# Sequence edits in a nanobody against a PRC-barrel protein

The target was a PRC-barrel domain-containing protein from Alphaproteobacteria.

Target sequence: MTDVMAKPHQLIASDRVEGTAVRRPNGDRIGHIERLMIDKVTGKVSYAILSFGGFLGMGTNLLPLPWARLTYNTRFEAYQLDIDDEELRHAPSFRADKDFDWGDRSQEAELHRYYGIPPYWGGF

Starting nanobody, numbered sequentially along the chain: QVQLQESGGGLVQAGGSLRLSCAVSGITFSSYDYYWYRQAPGKQRELVAIIRSSGRTNYADSAKGRFTISRDNTKNTVYLQMDNLKPEDTAVYYCNAEDKYGQYWGQGTQVTVSS

Predicted starting complex, target first:
């Protein structure tokens, strides 16, 4: 008898996205998704906030990551991010005990310039 | 102290079998997901097999049908049964334990498959 395959779908519950691992293509763990930043008007996900900070959780960094940089890997059941150590080290980030100023569009523009992702505001 | 100690590696002829073990201490064994990675000389490390705390498993394409990951919660041990070994499977094999907050690595065990 052949195996019966479950029907695939493209949806994930938002509370399941939070806590999902983020991995390099080779499977190495980078961190996990701490939360999503959703455009409250359009309902689209603009950023994932990546929690990484390897050493004993001390000094954990939060990295706003444009959603377009992530793909879902069904083999790993995780989000995949193709980023090398230098790109990760220099990425715009903030400490867990401080807030990112989402009211300052210039900081968001810097994120989009860094990652080469067109802004979600201003039309395309 | 969290410790993951791999064993069971060695030299084997192509077509043969080995069973790797990873003895785990210093954490609540049943609460973790476990991974086997491998790294061949001159290559990037790659994920080979996954076993979740639920018991669900996943495999890299290179391992499907030949390798079986398992866990024994009474012995706090993770296993990788490797069958029909090929020279391409020659690598250092690493055990890894992971939860939401972080991960722990073993020291690795060498597997060498001769033709």
């Amino acid at each position: 008898m052949t195996d019966v395959m479950a029907k695939p779908h493209q949806l994930i519950a938002s509370d399941r996205v939070e806590g999902t691992a983020v991995r390099r293509p080779n499977g190495d763990r980078i961190g996990h998704i701490e939360r999503l930043m959703i455009d409250k008007v359009t309902g689209k996900v603009s950023y994932a906030i990546l929690s990484f900070g390897g050493f004993l959780g001390m000094g954990t960094n939060l990295l706003p990551l444009p959603w377009a940089r992530l793909t879902y890997n069904t083999r790993f059941e995780a989000y995949q991010l193709d980023i090398d150590d230098e790109e990760l080290r220099h990425a715009p980030s903030f400490r867990a005990d401080k807030d990112f100023d989402w009211g300052d569009r210039s900081q968001e523009a810097e994120l989009h310039r860094y990652y080469g992702i067109p802004p979600y505001w201003g039309g395309f | 102290q969290v410790q993951l100690q791999e064993s069971g590696g060695g030299l084997v002829q192509a077509g043969g079998s080995l069973r790797l073990s990873c003895a785990v201490s210093g954490i609540t064994f049943s609460s973790y997901d476990y991974y086997w990675y491998r790294q061949a000389p001159g290559k990037q490390r790659e994920l080979v097999a996954i076993i979740r705390s639920s018991g669900r498993t996943n495999y890299a394409d290179s391992a499907k049908g030949r390798f079986t990951i398992s866990r024994d919660n009474t012995k706090n041990t993770v296993y990788l049964q490797m069958d029909n070994l090929k020279p391409e499977d020659t690598a250092v094999y690493y055990c890894n334990a992971e939860d939401k907050y972080g991960q722990y690595w073993g020291q690795g065990t060498q597997v060498t498959v001769s033709s």

All structures and outcomes were computed rather than measured, with each edit judged from the predicted interface.

## R56H/N58K

The first design, R56H/N58K, was predicted to bind worse than the starting nanobody, which remained the working design. In the binder's CDR2, R56 had formed a salt bridge with target E77, while N58 grazed target R75 and E77. The edited binder could not be placed reliably. Histidine, shorter than arginine and mostly neutral, probably weakened the bridge, and the new lysine apparently did not compensate.

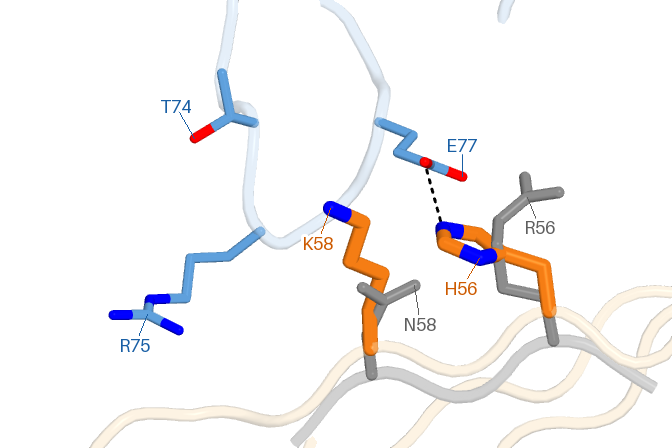
Binder edits R56H/N58K beside target T74, R75 and E77, with old side chains in gray, new ones in orange and target residues in blue. These views use one predicted model apiece and draw its polar contacts as dashes; some don't hold up in repeat predictions, and the text doesn't count them.

## Y35K/D99I

With Y35K/D99I, predicted affinity fell sharply. Binder Y35, in CDR1, had rested against target R23 and hydrogen-bonded to it, whereas binder D99, in CDR3, only brushed target R29. No dependable complex emerged, but a lysine facing an arginine suggested charge repulsion, perhaps compounded by the loss of the aspartate.

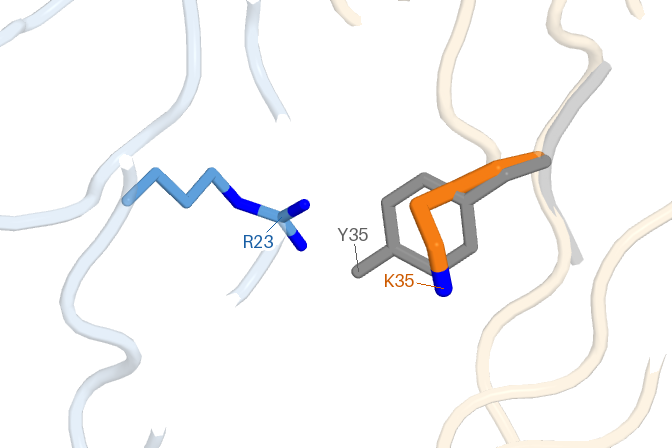
Binder edit Y35K beside target R23.

## N58Q/K100I

N58Q/K100I was predicted to be tolerated, leaving binding about the same. Binder Q58 lay against target R75 and E77 and hydrogen-bonded to the latter. In CDR3, I100 kept the backbone hydrogen bond that K100 had made to target R29, added one to target H32, and nestled against target G19 and H32. The added contacts brought no net gain, and the edits were not kept.

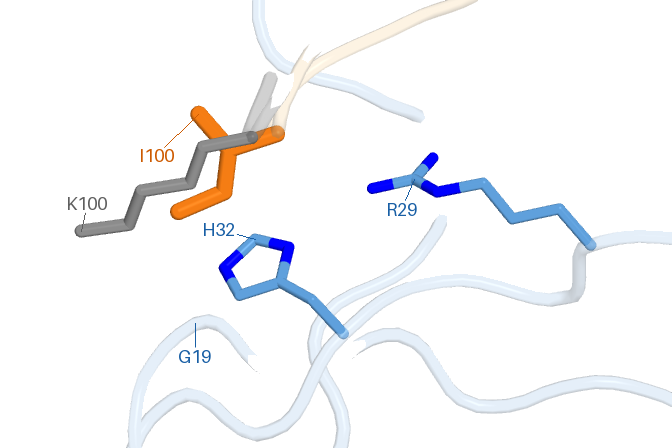
Binder edit K100I with target G19, R29 and H32.

## Y35K/Y59Q

Y35K/Y59Q was predicted to diminish binding. Binder Y59, in CDR2, had made only marginal contact with target R75, so replacing the tyrosine at target R23 with a positive side chain was the likelier cause. The new binding geometry was uncertain, however, and neither edit was tested alone.

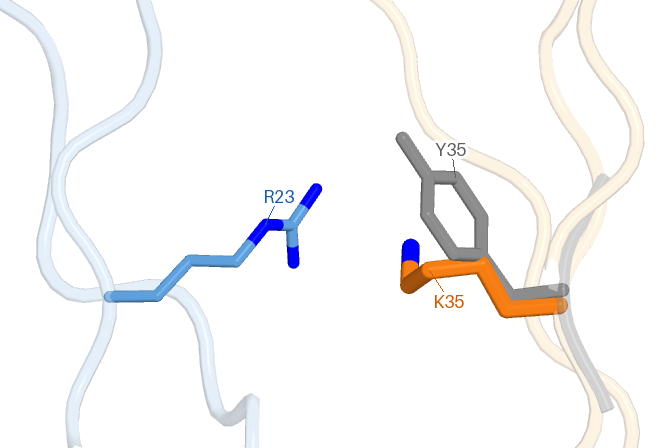
Binder edit Y35K, shown with target R23.

## N58Y/E98K

N58Y/E98K was predicted to be severely damaging. Binder E98, in CDR3, had formed salt bridges with target R23 and R29 and lain against R29. The design had no trustworthy placement, but reversing this charge plausibly turned attraction to both arginines into repulsion. Any effect of the bulkier Y58 could not be separated out.

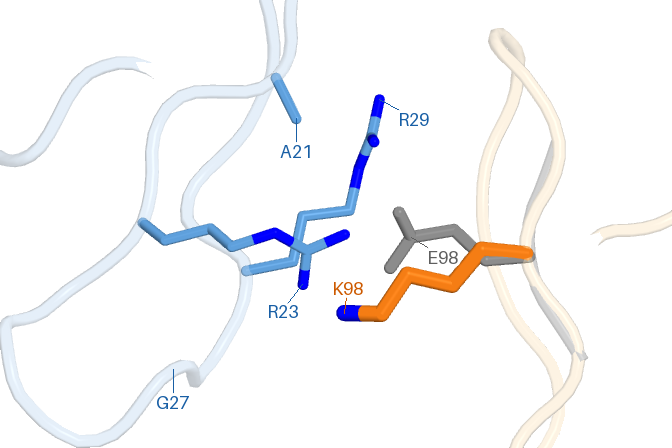
Binder edit E98K laid onto the earlier design's pose, with target A21, R23, G27 and R29.

## R52Q/N58V

Predicted affinity fell with R52Q/N58V. Binder R52, in CDR2, had made a salt bridge with target E77 and a hydrogen bond to the backbone of target F76. The new contacts could not be assigned. Glutamine can donate hydrogen bonds but carries no charge, so the loss may have reflected the missing ion pair.

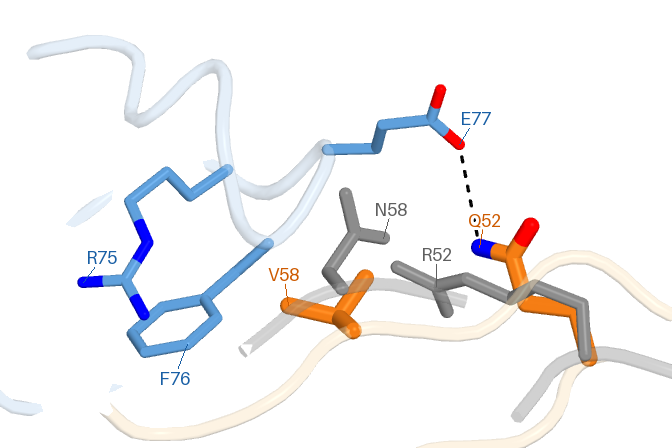
Binder edits R52Q/N58V near target R75, F76 and E77.

## N58Q/E98Q

The N58Q/E98Q design was predicted to bind worse. Its position on the target was unresolved, but glutamine preserves the shape of binder E98 while removing the charge that paired with target R23 and R29. Because N58Q had been tolerated alongside K100I, that neutralization was the more probable explanation.

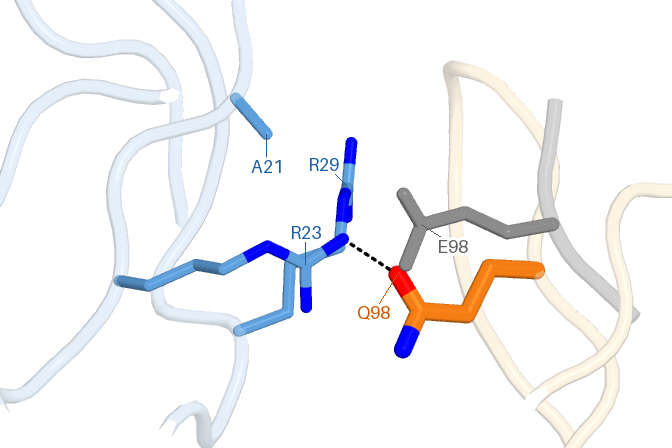
Binder edit E98Q with target A21, R23 and R29.

## R52S/N58A

R52S/N58A was predicted to be damaging, and the starting sequence remained the working design. No reliable arrangement was obtained, but serine is uncharged and probably too short to reach target F76 and E77 as binder R52 had. Alanine at binder position 58 offered little surface in exchange.

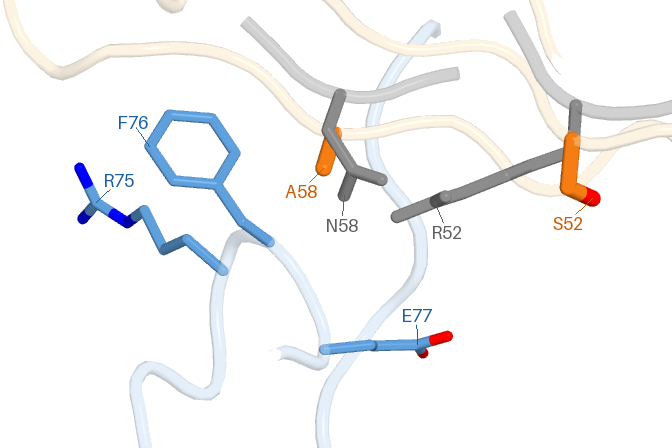
Binder edits R52S/N58A beside target R75, F76 and E77.

## D99N/G102N

With D99N/G102N, both in CDR3, predicted affinity rose, and this became the working design. Binder N99 brushed target R29 much as the aspartate had, while N102 lightly touched target F55 and L56, where glycine had made no consistent contact. Binder K100 also came to rest against target H32. These modest changes did not clearly explain the gain, although the loop may have settled differently.

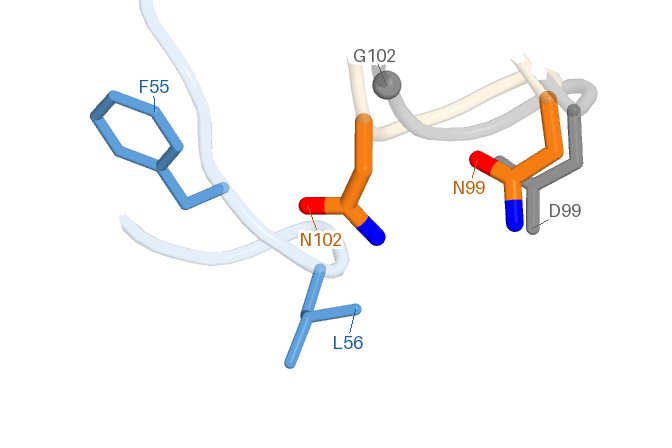
Binder edits D99N/G102N with target F55 and L56.

## R52G/K100S

R52G/K100S was predicted to bind far worse than the new working design. Binder K100 had lain against target H32 and made backbone hydrogen bonds to target R29 and H32. Serine could in principle keep such bonds, but glycine at binder position 52 removed the side chain that paired with target E77 and may have loosened CDR2. Without a credible complex, the loss could not be apportioned.

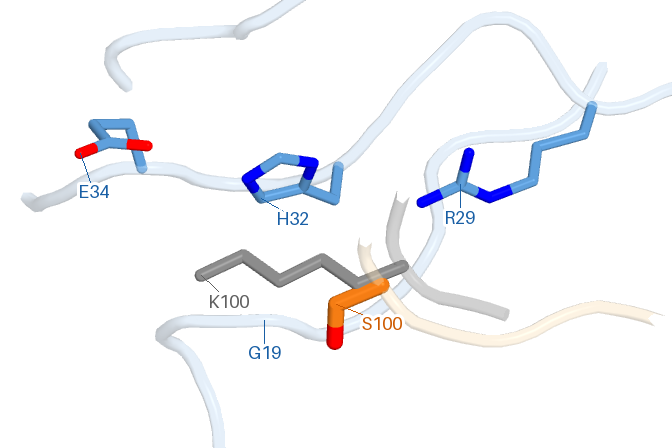
Binder edit K100S near target G19, R29, H32 and E34.

## R56D/N58L

Predicted affinity fell steeply with R56D/N58L. In the working design, binder R56 paired with target E77, while binder N58 now leaned on target R75 and hydrogen-bonded to its backbone. The edited interface was poorly defined, but aspartate presumably replaced a salt bridge with repulsion between two acids.

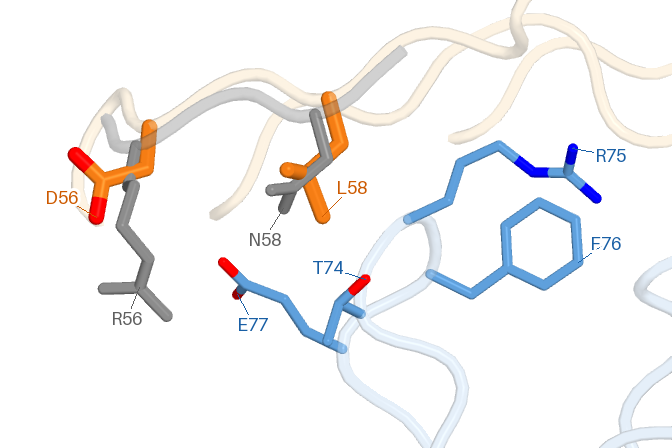
Binder edits R56D/N58L with target T74, R75, F76 and E77.

## N58Q/E98Q on the D99N/G102N background

Applied to this working design, N58Q/E98Q was predicted to diminish binding greatly. The binder again could not be placed with confidence, and losing the salt bridges to target R23 and R29 remained the likeliest reason. The penalty may have been larger here because binder D99 was already neutralized, or because binder N58 now had contacts with target R75 to lose.

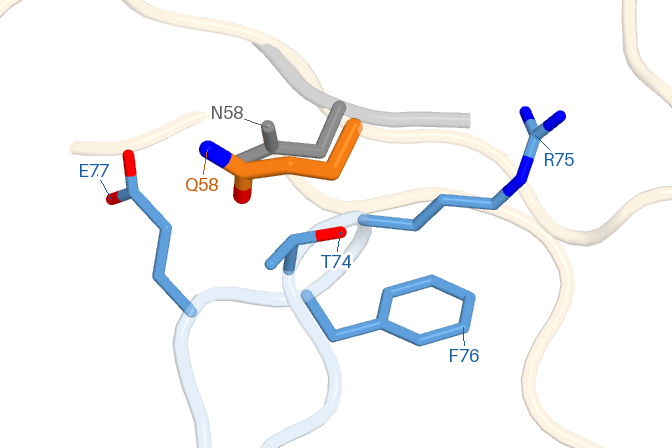
Binder edit N58Q beside target T74, R75, F76 and E77.

## Y59Q/K100D

Y59Q/K100D was predicted to bind worse. Binder Q59, like the tyrosine, only skimmed target R75 and F76. Binder D100, however, lost the backbone hydrogen bonds to target R29 and H32 and the close fit against H32, retaining only faint contact with these residues and target G19. A short, strongly hydrated carboxylate seemed poorly suited to holding CDR3 against this surface, even near an arginine.

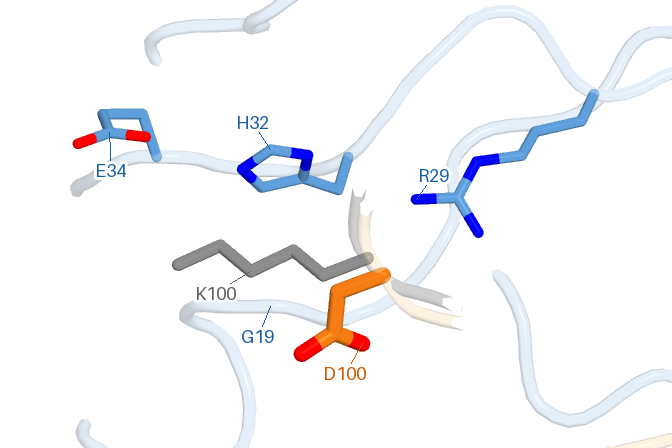
Binder edit K100D with target G19, R29, H32 and E34.

## N58L/K100I

N58L/K100I was predicted to boost binding, and both edits joined the working design. Binder L58 exchanged the asparagine's contacts with target R75 for packing against target F76 and E77. Binder I100 preserved the backbone hydrogen bonds to target R29 and H32 and covered target G19 as well as H32.

Nonpolar side chains plausibly suited the phenylalanine ring and the surface left open by the glycine. Since K100I had brought no gain with Q58, leucine may have made the difference, although the backgrounds differed. The result also implicated R56D in the earlier R56D/N58L loss.

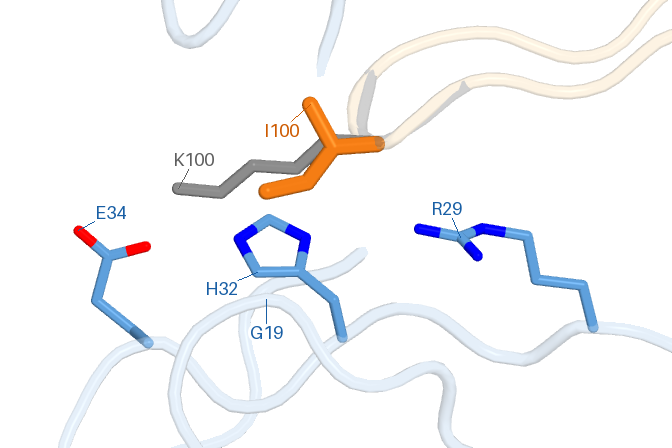
Binder edit K100I beside target G19, R29, H32 and E34.

## Y35P/Q103E

Predicted affinity rose with Y35P/Q103E, and the pair was carried forward. Binder P35 gave up the tyrosine's hydrogen bond and packing with target R23 and made no persistent contact, but binder framework residue L47 now pressed against that arginine. In CDR3, Y101 lost its packing against target L56, and E103 only grazed target R29, as Q103 had. The contacts did not readily account for the gain; repacking around target R23 or longer-range attraction to the added glutamate may have contributed.

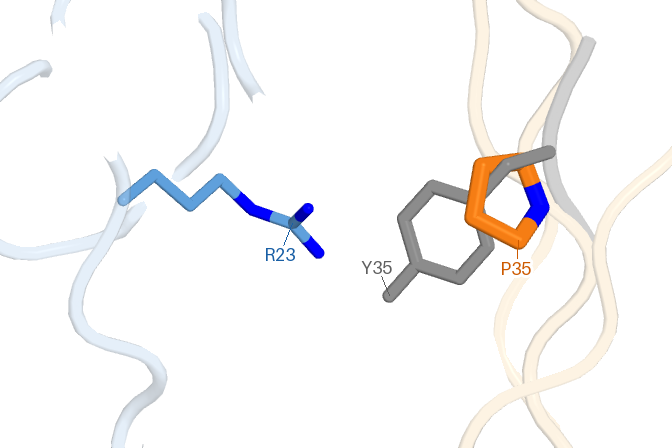
Binder edit Y35P near target R23.

## P35Y/S53T

P35Y/S53T was predicted to diminish binding and was not kept. The restored binder Y35 regained its hydrogen bond and packing with target R23, but binder L47 lost its packing against that arginine, as did binder Y37 against target D28. Neither serine nor threonine at CDR2 position 53 made steady contact. This suggested that proline let the framework sit closer, although an indirect effect of S53T was not excluded.

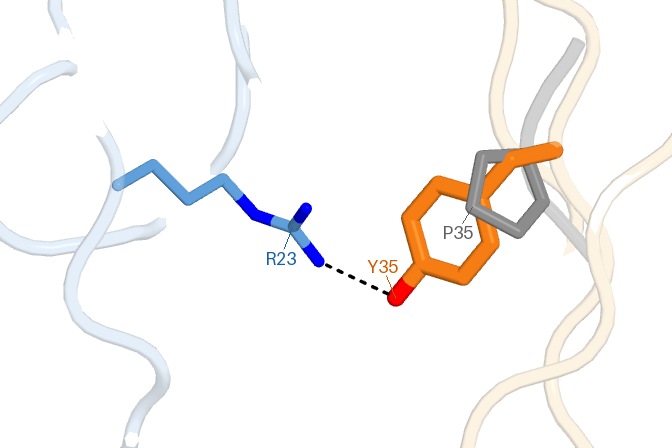
Binder edit P35Y beside target R23.

## Y35P/N58L/D99N/K100I/G102N/Q103E

The best design overall carried Y35P/N58L/D99N/K100I/G102N/Q103E. It was predicted to bind far better than the starting nanobody, with moderate confidence in its modelled interface.

Final sequence: QVQLQESGGGLVQAGGSLRLSCAVSGITFSSYDYPWYRQAPGKQRELVAIIRSSGRTLYADSAKGRFTISRDNTKNTVYLQMDNLKPEDTAVYYCNAENIYNEYWGQGTQVTVSS

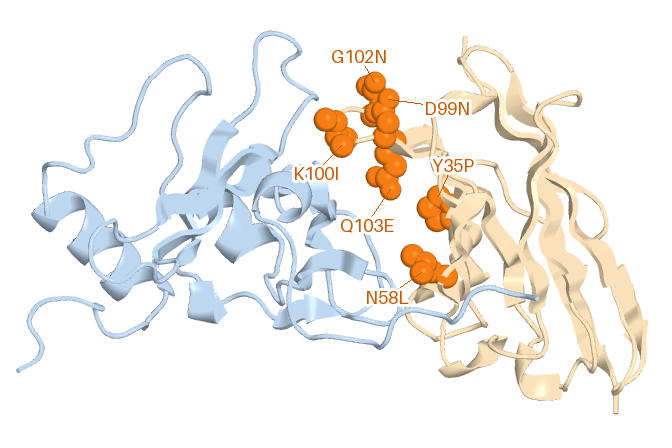
The whole final complex, with the target in pale blue, the binder in pale orange and side chains that differ from the start as orange spheres.

## What the predictions favored

The predictions favored a binder that matched the target's charges: glutamate at binder position 98 facing the strand and loop that bear target R23 and R29, and arginines at binder positions 52 and 56 facing target E77. Beside these they favored aliphatic side chains, with binder L58 against target F76 and binder I100 against target H32, while the CDR3 backbone hydrogen-bonded to target R29 and H32. Proline appeared preferable to tyrosine at binder position 35. Binder N99, N102 and E103 arrived in paired edits, so their individual worth remained unknown.

Residues that were never edited carried much of the remaining interface. Binder Y37, Q44, R45 and L47 engaged the target's N26–D28 loop, with Y37 and L47 also reaching target R23. Binder L47, I50 and A60 gathered around target F76, and binder D61 paired with target R75.

The predictions argued against neutralizing or reversing the charge of binder E98, replacing binder R52 or R56, and placing lysine at binder position 35 or aspartate at 100, although each of these was tested only alongside another edit.